Q: How does an antibody grip a surface where exposed hydrophobic side chains lie among charges of both signs? The target here is a phage head-tail adaptor from Bacillota.

Target sequence: MQGRLDKRIVVWGNIEFDNEIDEKDFGPREIKTIWAQIIPQTSSLQKQQTDTILSNTTHKVIVRYGAGKDITQDMWFIYQGHRLDIKYVLDPYFSHQFLEIFCEEIIGG

Starting antibody Fv: VH: EVQLVESGGGLVQPGGSLRLSCAASGFTFSSFGMNWVRQAPGKGLEWVGQIQSKLQGSTTHYAESVKGRFTISRDDSKNSLYLQMNSLKTEDTAVYYCARLSSLIGYAKGYWGQGTTVTVSS VL: DIVMTQTPLSLSVTPGQPASISCKSSQSLVDDDGDTFLNWVLQKPGQSPQRLIYEASKRISGVPDRFSGSGSGTDFTLKISRVEAEDVGVYYCMQDLYWITFGQGTKLEIK

Predicted structure:
Amino acid sequence: MQGRLDKRIVVWGNIEFDNEIDEKDFGPREIKTIWAQIIPQTSSLQKQQTDTILSNTTHKVIVRYGAGKDITQDMWFIYQGHRLDIKYVLDPYFSHQFLEIFCEEIIGG
Amino acid sequence: EVQLVESGGGLVQPGGSLRLSCAASGFTFSSFGMNWVRQAPGKGLEWVGQIQSKLQGSTTHYAESVKGRFTISRDDSKNSLYLQMNSLKTEDTAVYYCARLSSLIGYAKGYWGQGTTVTVSS
Amino acid sequence: DIVMTQTPLSLSVTPGQPASISCKSSQSLVDDDGDTFLNWVLQKPGQSPQRLIYEASKRISGVPDRFSGSGSGTDFTLKISRVEAEDVGVYYCMQDLYWITFGQGTKLEIK
Repeated sequence: MQGRLDKRIVVWGNIEFDNEIDEKDFGPREIKTIWAQIIPQTSSLQKQQTDTILSNTTHKVIVRYGAGKDITQDMWFIYQGHRLDIKYVLDPYFSHQFLEIFCEEIIGG
Repeated sequence: EVQLVESGGGLVQPGGSLRLSCAASGFTFSSFGMNWVRQAPGKGLEWVGQIQSKLQGSTTHYAESVKGRFTISRDDSKNSLYLQMNSLKTEDTAVYYCARLSSLIGYAKGYWGQGTTVTVSS
Repeated sequence: DIVMTQTPLSLSVTPGQPASISCKSSQSLVDDDGDTFLNWVLQKPGQSPQRLIYEASKRISGVPDRFSGSGSGTDFTLKISRVEAEDVGVYYCMQDLYWITFGQGTKLEIK
């Protein structure tokens, strides 16, 4: 882990919230903004993977453990207008320091 | 409508074993890390351990007081969390809670079961 | 492990008066993203615990605004501006930065 967490990304999810008339509603909301490293994945990595989860990975997002520990599969990242859907998470050193989050960029919509 | 229901508590002798279960409903169980927390009679809350979500690899971590004796597992197809307790000691006597304790906005309410009582005595 | 230390361990309050509970952690609970991994949990008599405050100062929906949390780094405070009879129970601070640990608890009673 030699890269810097120098990008700000926004975590979004579908959550329950109180609307303007104090009734419960449900929908996409910004959850938090976190520091990340964003690494585009090469096509050679995609070709070498037989796991369907990893075959659709376009980006690896690295965050501190605390920032990522409660992220769920129904959340996504927004970075500079780009949507990154969360597919898989690793703690590659079992160190409780960093998480590697493998994402698929969603184009259009 | 999130519900967590613990079961499997009872009386057991020191050195014995017991397996606790927690049935979850009302949420996508596999998306969340789950915790066991216990409370000895007249005492405060003590975290026992955690199993991470499927997304996070379902890895486990334990409090030092139970490490090597207790094992947390999950079966996401059954929406169930388990605590296998081996080599039980009298100080393991407690009410055991399962809990979902995410601190993200929209998820941070926290949900606890009603608890199941484990008594370890001769 | 991060050690959480609460003071006082017992508190007796006249209804309508304020109450204040201190919690200190053995290391900072604030990360580089500015998130604070400090929570307040209440266990009312005969009930399961319930979270009141997360991220040091954010109230859970439905928690009365007489409850407020503050603090940063290693020092945190829960305040109840006007204690009511329904507030009796044991209050715990809880960190969730490095796994989970609880303070010893503060028992709140009505005089």

A: It must cover the greasy patches while leaving the charges paired or in water. All structures and binding outcomes here are predicted rather than measured. Numbering is sequential along each chain. HC and LC mark the antibody's heavy and light chains, and unprefixed residues are the target's.

Q: HC S31 rests against T72. HC L55 contacts T72, Q73, I86, Y88 and V89, with a backbone hydrogen bond to V89. What does HC S31N/L55F do?

A: Computed binding is about level, so the parent sequence stays. The asparagine adds a hydrogen bond to D74, while the phenylalanine keeps the backbone bond but packs only against Q73. These effects may cancel.

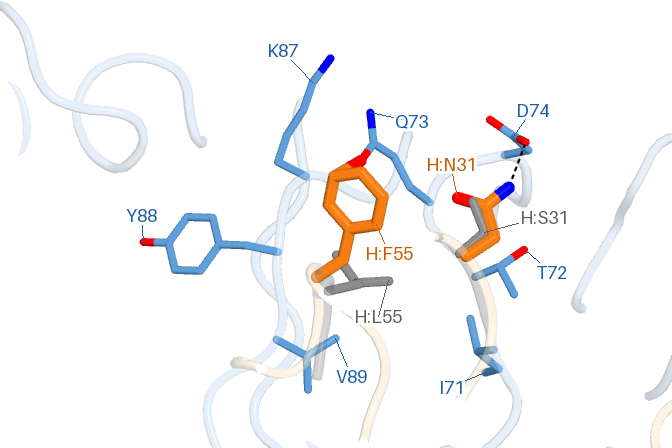
HC S31N/L55F near T72, Q73, D74 and V89, with old side chains gray, new ones orange and target residues blue. The close-ups each come from a single predicted structure, whose polar contacts are dashed; the description keeps to bonds found in a majority of the models.

Q: HC Q52 hydrogen-bonds to Y65. What about HC Q52L/L55I, which also revisits that leucine?

A: The score is essentially unchanged, and neither change is kept. The Y65 bond disappears, and the isoleucine misses I86 and Y88. The V89 backbone bond survives again, perhaps explaining the tolerance.

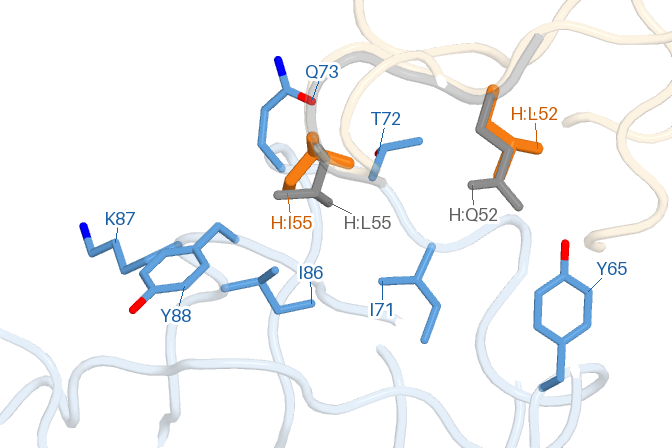
HC Q52L/L55I near Y65, T72, Q73 and Y88.

Q: HC Q56 touches V89 and bonds to the G68 backbone. LC D32 salt-bridges R64 and bonds through its backbone to W35. How does HC Q56Y/LC D32F fare?

A: It is a large predicted loss, with no reliable placement on the target. Aromatic bulk may fit poorly at either polar contact.

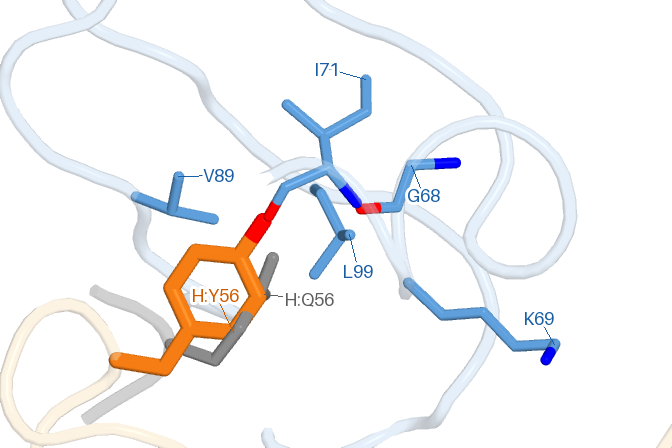
HC Q56Y overlaid on the parent pose near G68, K69 and V89.

Q: HC Q56N/HC S102G/LC D32E alters those two positions plus a serine lying against D70. What happens?

A: It underperforms in silico, and its binding mode is uncertain. The shorter amide might lose reach, or glycine might loosen CDR-H3.

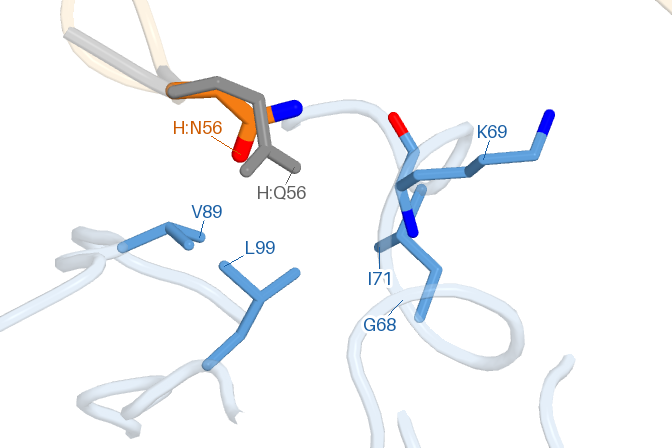
HC Q56N overlaid on the parent pose near G68, K69 and V89.

Q: HC I105 contacts I31, LC D32 pairs with R64, and LC W99 leans on H96. What about HC I105D/LC D32E/LC W99P?

A: Computed binding goes up, and this becomes the parent sequence. The pose shifts and the glutamate keeps the R64 salt bridge, but the aspartate only grazes I31, the proline leaves H96, and HC Q52 loses its Y65 bond. These contacts do not explain the gain.

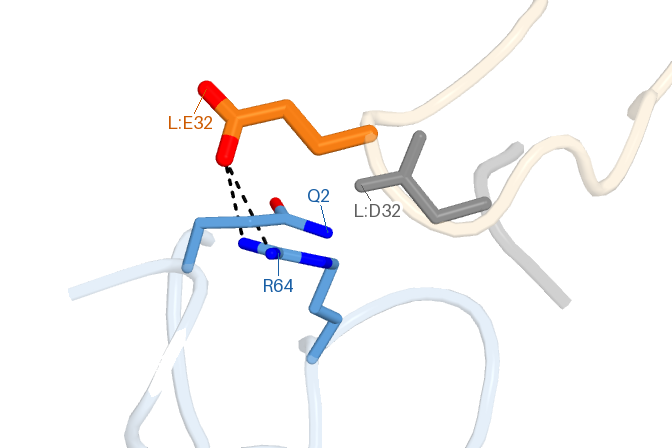
LC D32E near target Q2 and R64.

Q: HC Y107 bonds to the N14 backbone and covers I15 and M75. LC D33 now pairs with R64, and HC L55 still spans the patch around V89. How does HC L55S/HC Y107F/LC D33F compare?

A: It is far inferior by the score, with no dependable pose. It removes hydrophobic bulk, a hydroxyl and a charge, any of which could matter.

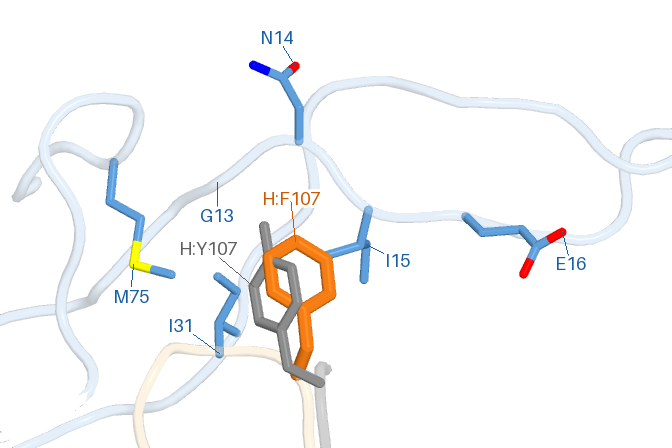
HC Y107F overlaid on the parent pose near N14, I15 and M75.

Q: HC G106 just brushes I15, and LC D31 has no consistent partner. What comes of HC G106V/LC D31M?

A: Computed binding drops sharply, and the placement is unresolved. The old contacts offer little explanation, though CDR-H3 may need a backbone shape that valine resists.

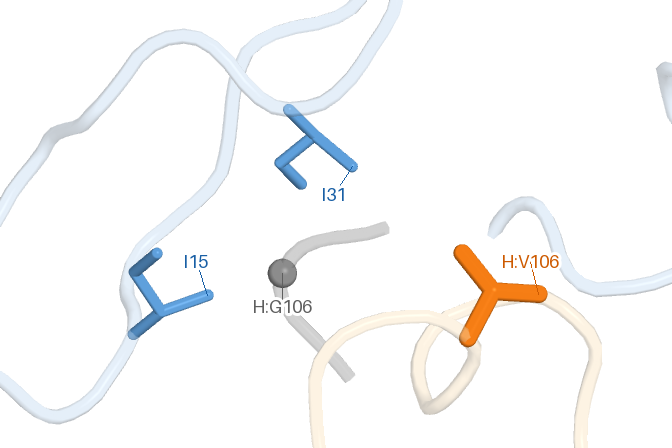
HC G106V overlaid on the parent pose near I15 and I31.

Q: HC L104 nestles against I31, D70 and M75, sharing M75 with HC Y107. And HC L104H/Y107S?

A: That is expected to hurt badly, and no clear complex emerges. Two more polar side chains probably cover this hydrophobic patch poorly.

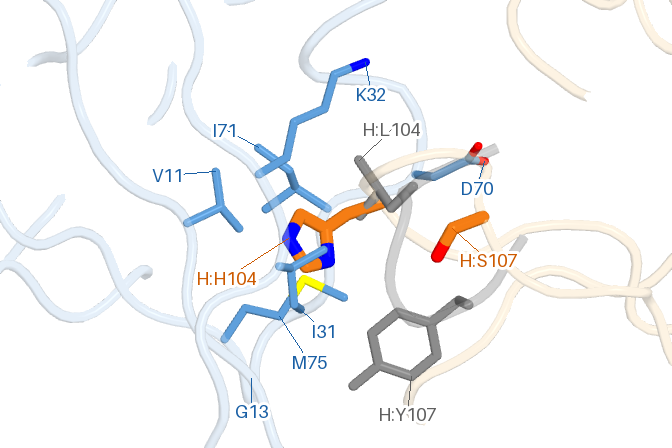
HC L104H/Y107S overlaid on the parent pose near I31, D70 and M75.

Q: HC L101 makes no lasting target contact, whereas LC D33 has its R64 salt bridge. What does HC L101R/LC D33I give?

A: A large predicted loss, without a settled pose. Isoleucine cannot pair with R64, and arginine could disturb the base of CDR-H3.

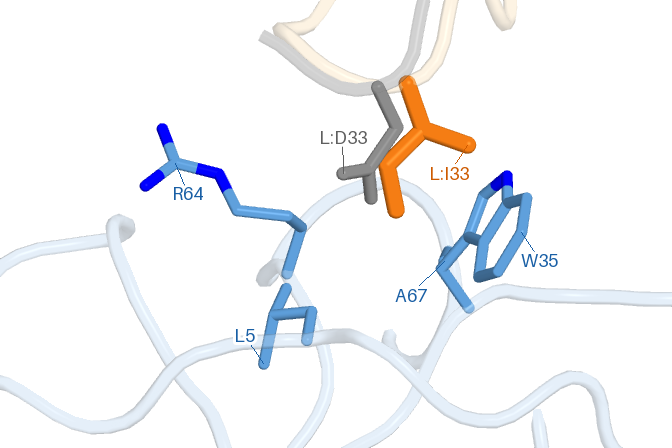
LC D33I near W35, R64 and A67.

Q: HC L104H/LC D31I/LC P99L replaces the leucine on I31, D70 and M75, plus two residues without stable target contacts. How does it rank?

A: It strongly underperforms in silico and cannot be placed reliably. The recurring histidine is a plausible cause, but so is the repeated removal of LC D31.

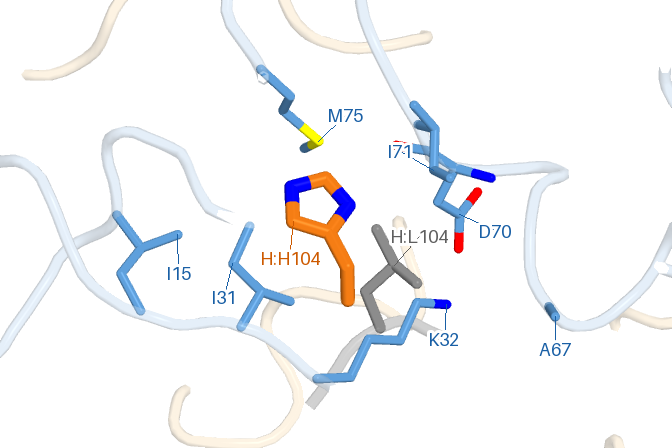
HC L104H near I31, D70 and M75.

Q: What about HC L101Y/Y107I, at the noncontacting leucine and the tyrosine on N14, I15 and M75?

A: Computed binding goes far down, leaving the geometry uncertain. Isoleucine cannot supply the tyrosine's hydrogen bond, and the new ring may crowd the loop.

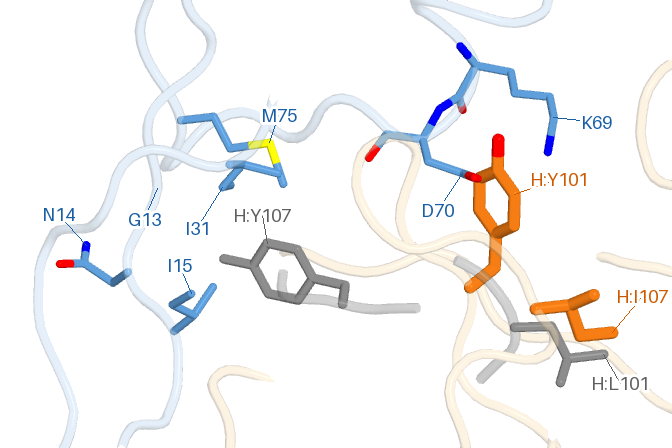
HC L101Y/Y107I overlaid on the parent pose near N14, I15, D70 and M75.

Q: HC D105 hardly reaches I31, while LC E32 salt-bridges R64. What follows from HC D105R/LC E32G?

A: A predicted gain, and both changes enter the parent sequence. In a shifted pose, the arginine lies against I15 and hydrogen-bonds to the E30 backbone, while the glycine only skims W35 and R64. Arginine's reach may outweigh the lost salt bridge, although glycine's flexibility could also contribute.

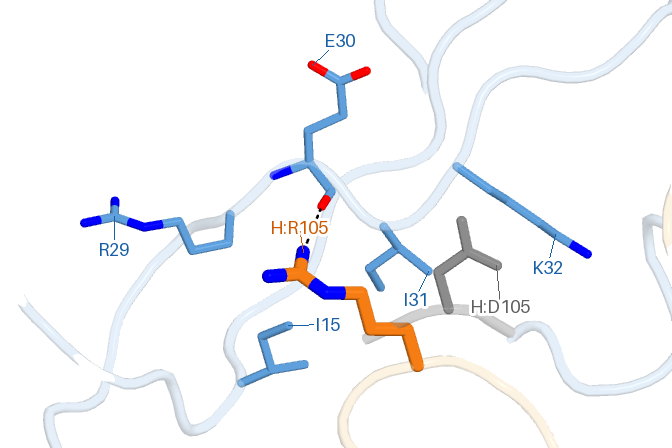
HC D105R near I15, E30 and I31.

Q: HC S31 touches T72, and the HC S103 backbone bonds to D70. How does HC S31M/S103K do?

A: By the score it is much inferior. The methionine touches T72 and D74. The lysine keeps the backbone bond but brings its charge near K69, so repulsion is a likely factor. HC S102 also loses its D70 packing, and HC Q56 its G68 bond.

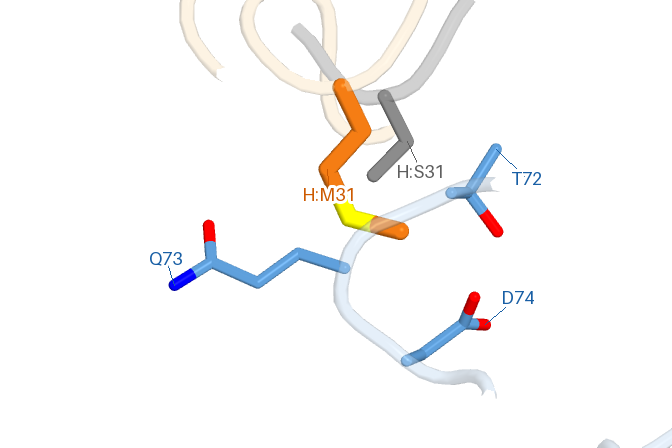
HC S31M near T72, Q73 and D74.

Q: HC S102 sits against D70, and LC L97 scarcely meets Y65 and G66. What about HC S102N/LC L97F?

A: This variant outperforms in silico and becomes the parent sequence. The asparagine adds a hydrogen bond to the D70 backbone, and the phenylalanine settles onto Y65 and G66. Both may fill space that smaller residues leave open. Among other adjustments, HC F32 takes over T72 packing from HC S31, and LC D33 loses a salt bridge to R8.

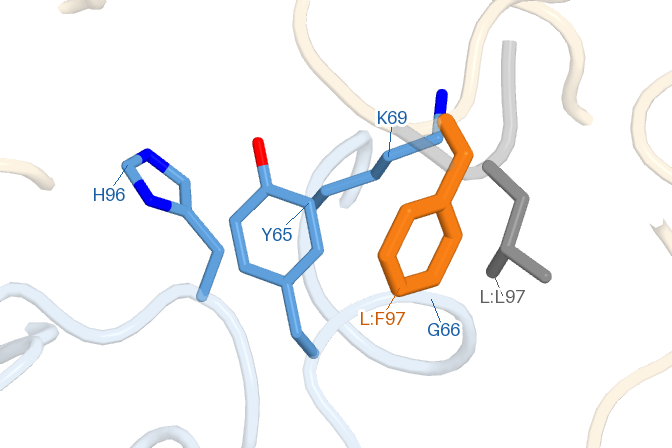
LC L97F near Y65, G66, K69 and H96.

Q: With HC F32 on T72 and HC Y107 still on N14, I15 and M75, what does HC F32S/Y107L do?

A: It is expected to hurt greatly, and no trustworthy pose appears. Leucine may be an inadequate substitute for tyrosine's ring and hydroxyl, but losing the phenylalanine could matter too.

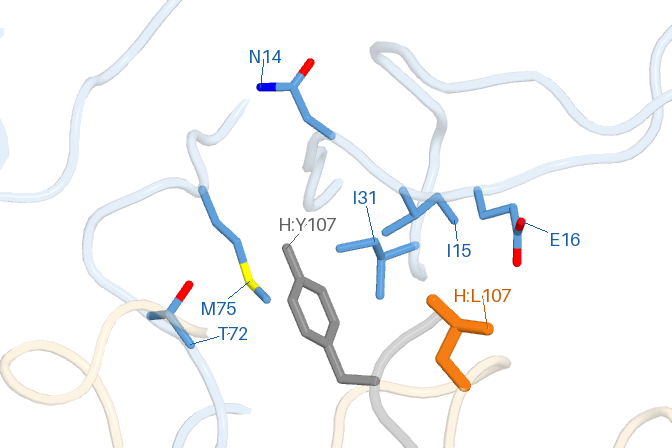
HC Y107L overlaid on the parent pose near N14, I15 and M75.

Q: LC D31 lightly touches R64, G66 and A67. LC F97 covers Y65 and G66, and LC Y98 meets Y65 and H96. And LC D31H/F97H/Y98L?

A: Computed binding falls steeply, with no well-defined complex. Weaker aromatic packing around Y65 is one possible reason, and removing the aspartate is another.

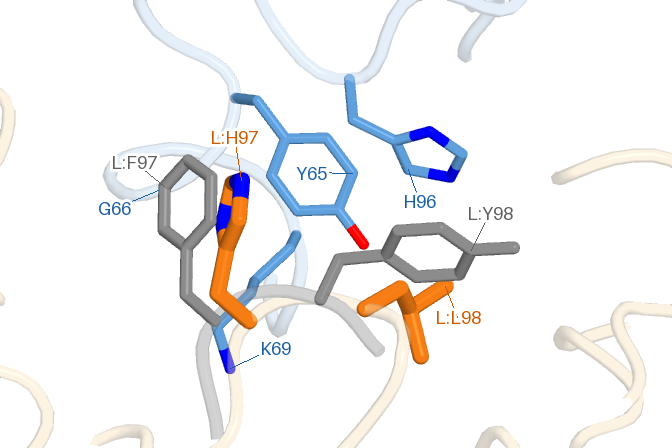
LC F97H/Y98L overlaid on the parent pose near Y65, G66 and H96.

Q: Which design ranks highest overall?

A: The one carrying HC S102N/I105R and LC D32G/L97F/W99P relative to the start. Its predicted gain is large, and its modelled interface has moderate confidence.

Final design: VH: EVQLVESGGGLVQPGGSLRLSCAASGFTFSSFGMNWVRQAPGKGLEWVGQIQSKLQGSTTHYAESVKGRFTISRDDSKNSLYLQMNSLKTEDTAVYYCARLNSLRGYAKGYWGQGTTVTVSS VL: DIVMTQTPLSLSVTPGQPASISCKSSQSLVDGDGDTFLNWVLQKPGQSPQRLIYEASKRISGVPDRFSGSGSGTDFTLKISRVEAEDVGVYYCMQDFYPITFGQGTKLEIK

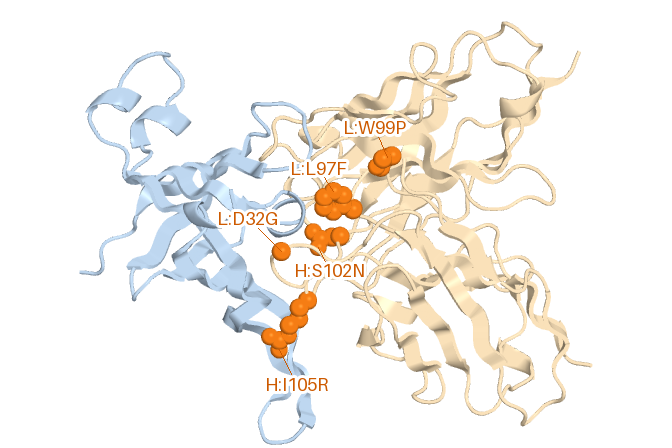
The final complex, with the target pale blue, the binder pale orange and side chains that differ from the start as orange spheres.

Q: What does this target want from a binder?

A: The predictions favor hydrophobic cover over I15, I31 and M75 from HC L104 and HC Y107, with the tyrosine also bonding to N14. They favor side chains that reach target backbone, as HC N102 and HC R105 do, and aromatics at LC 97 and LC 98 around Y65. HC 55 appears to accept several bulky hydrophobic residues while its backbone holds V89. Acidic LC D33, LC D35 and LC D96 complement R64, K32 and K69.

They argue against positive charge at HC 103, polar replacement of HC L104, and giving up HC Y107 or LC D33. Even HC G106 and LC D31, with little target contact, deserve caution. Every variant combines changes, so each single-position preference remains an inference.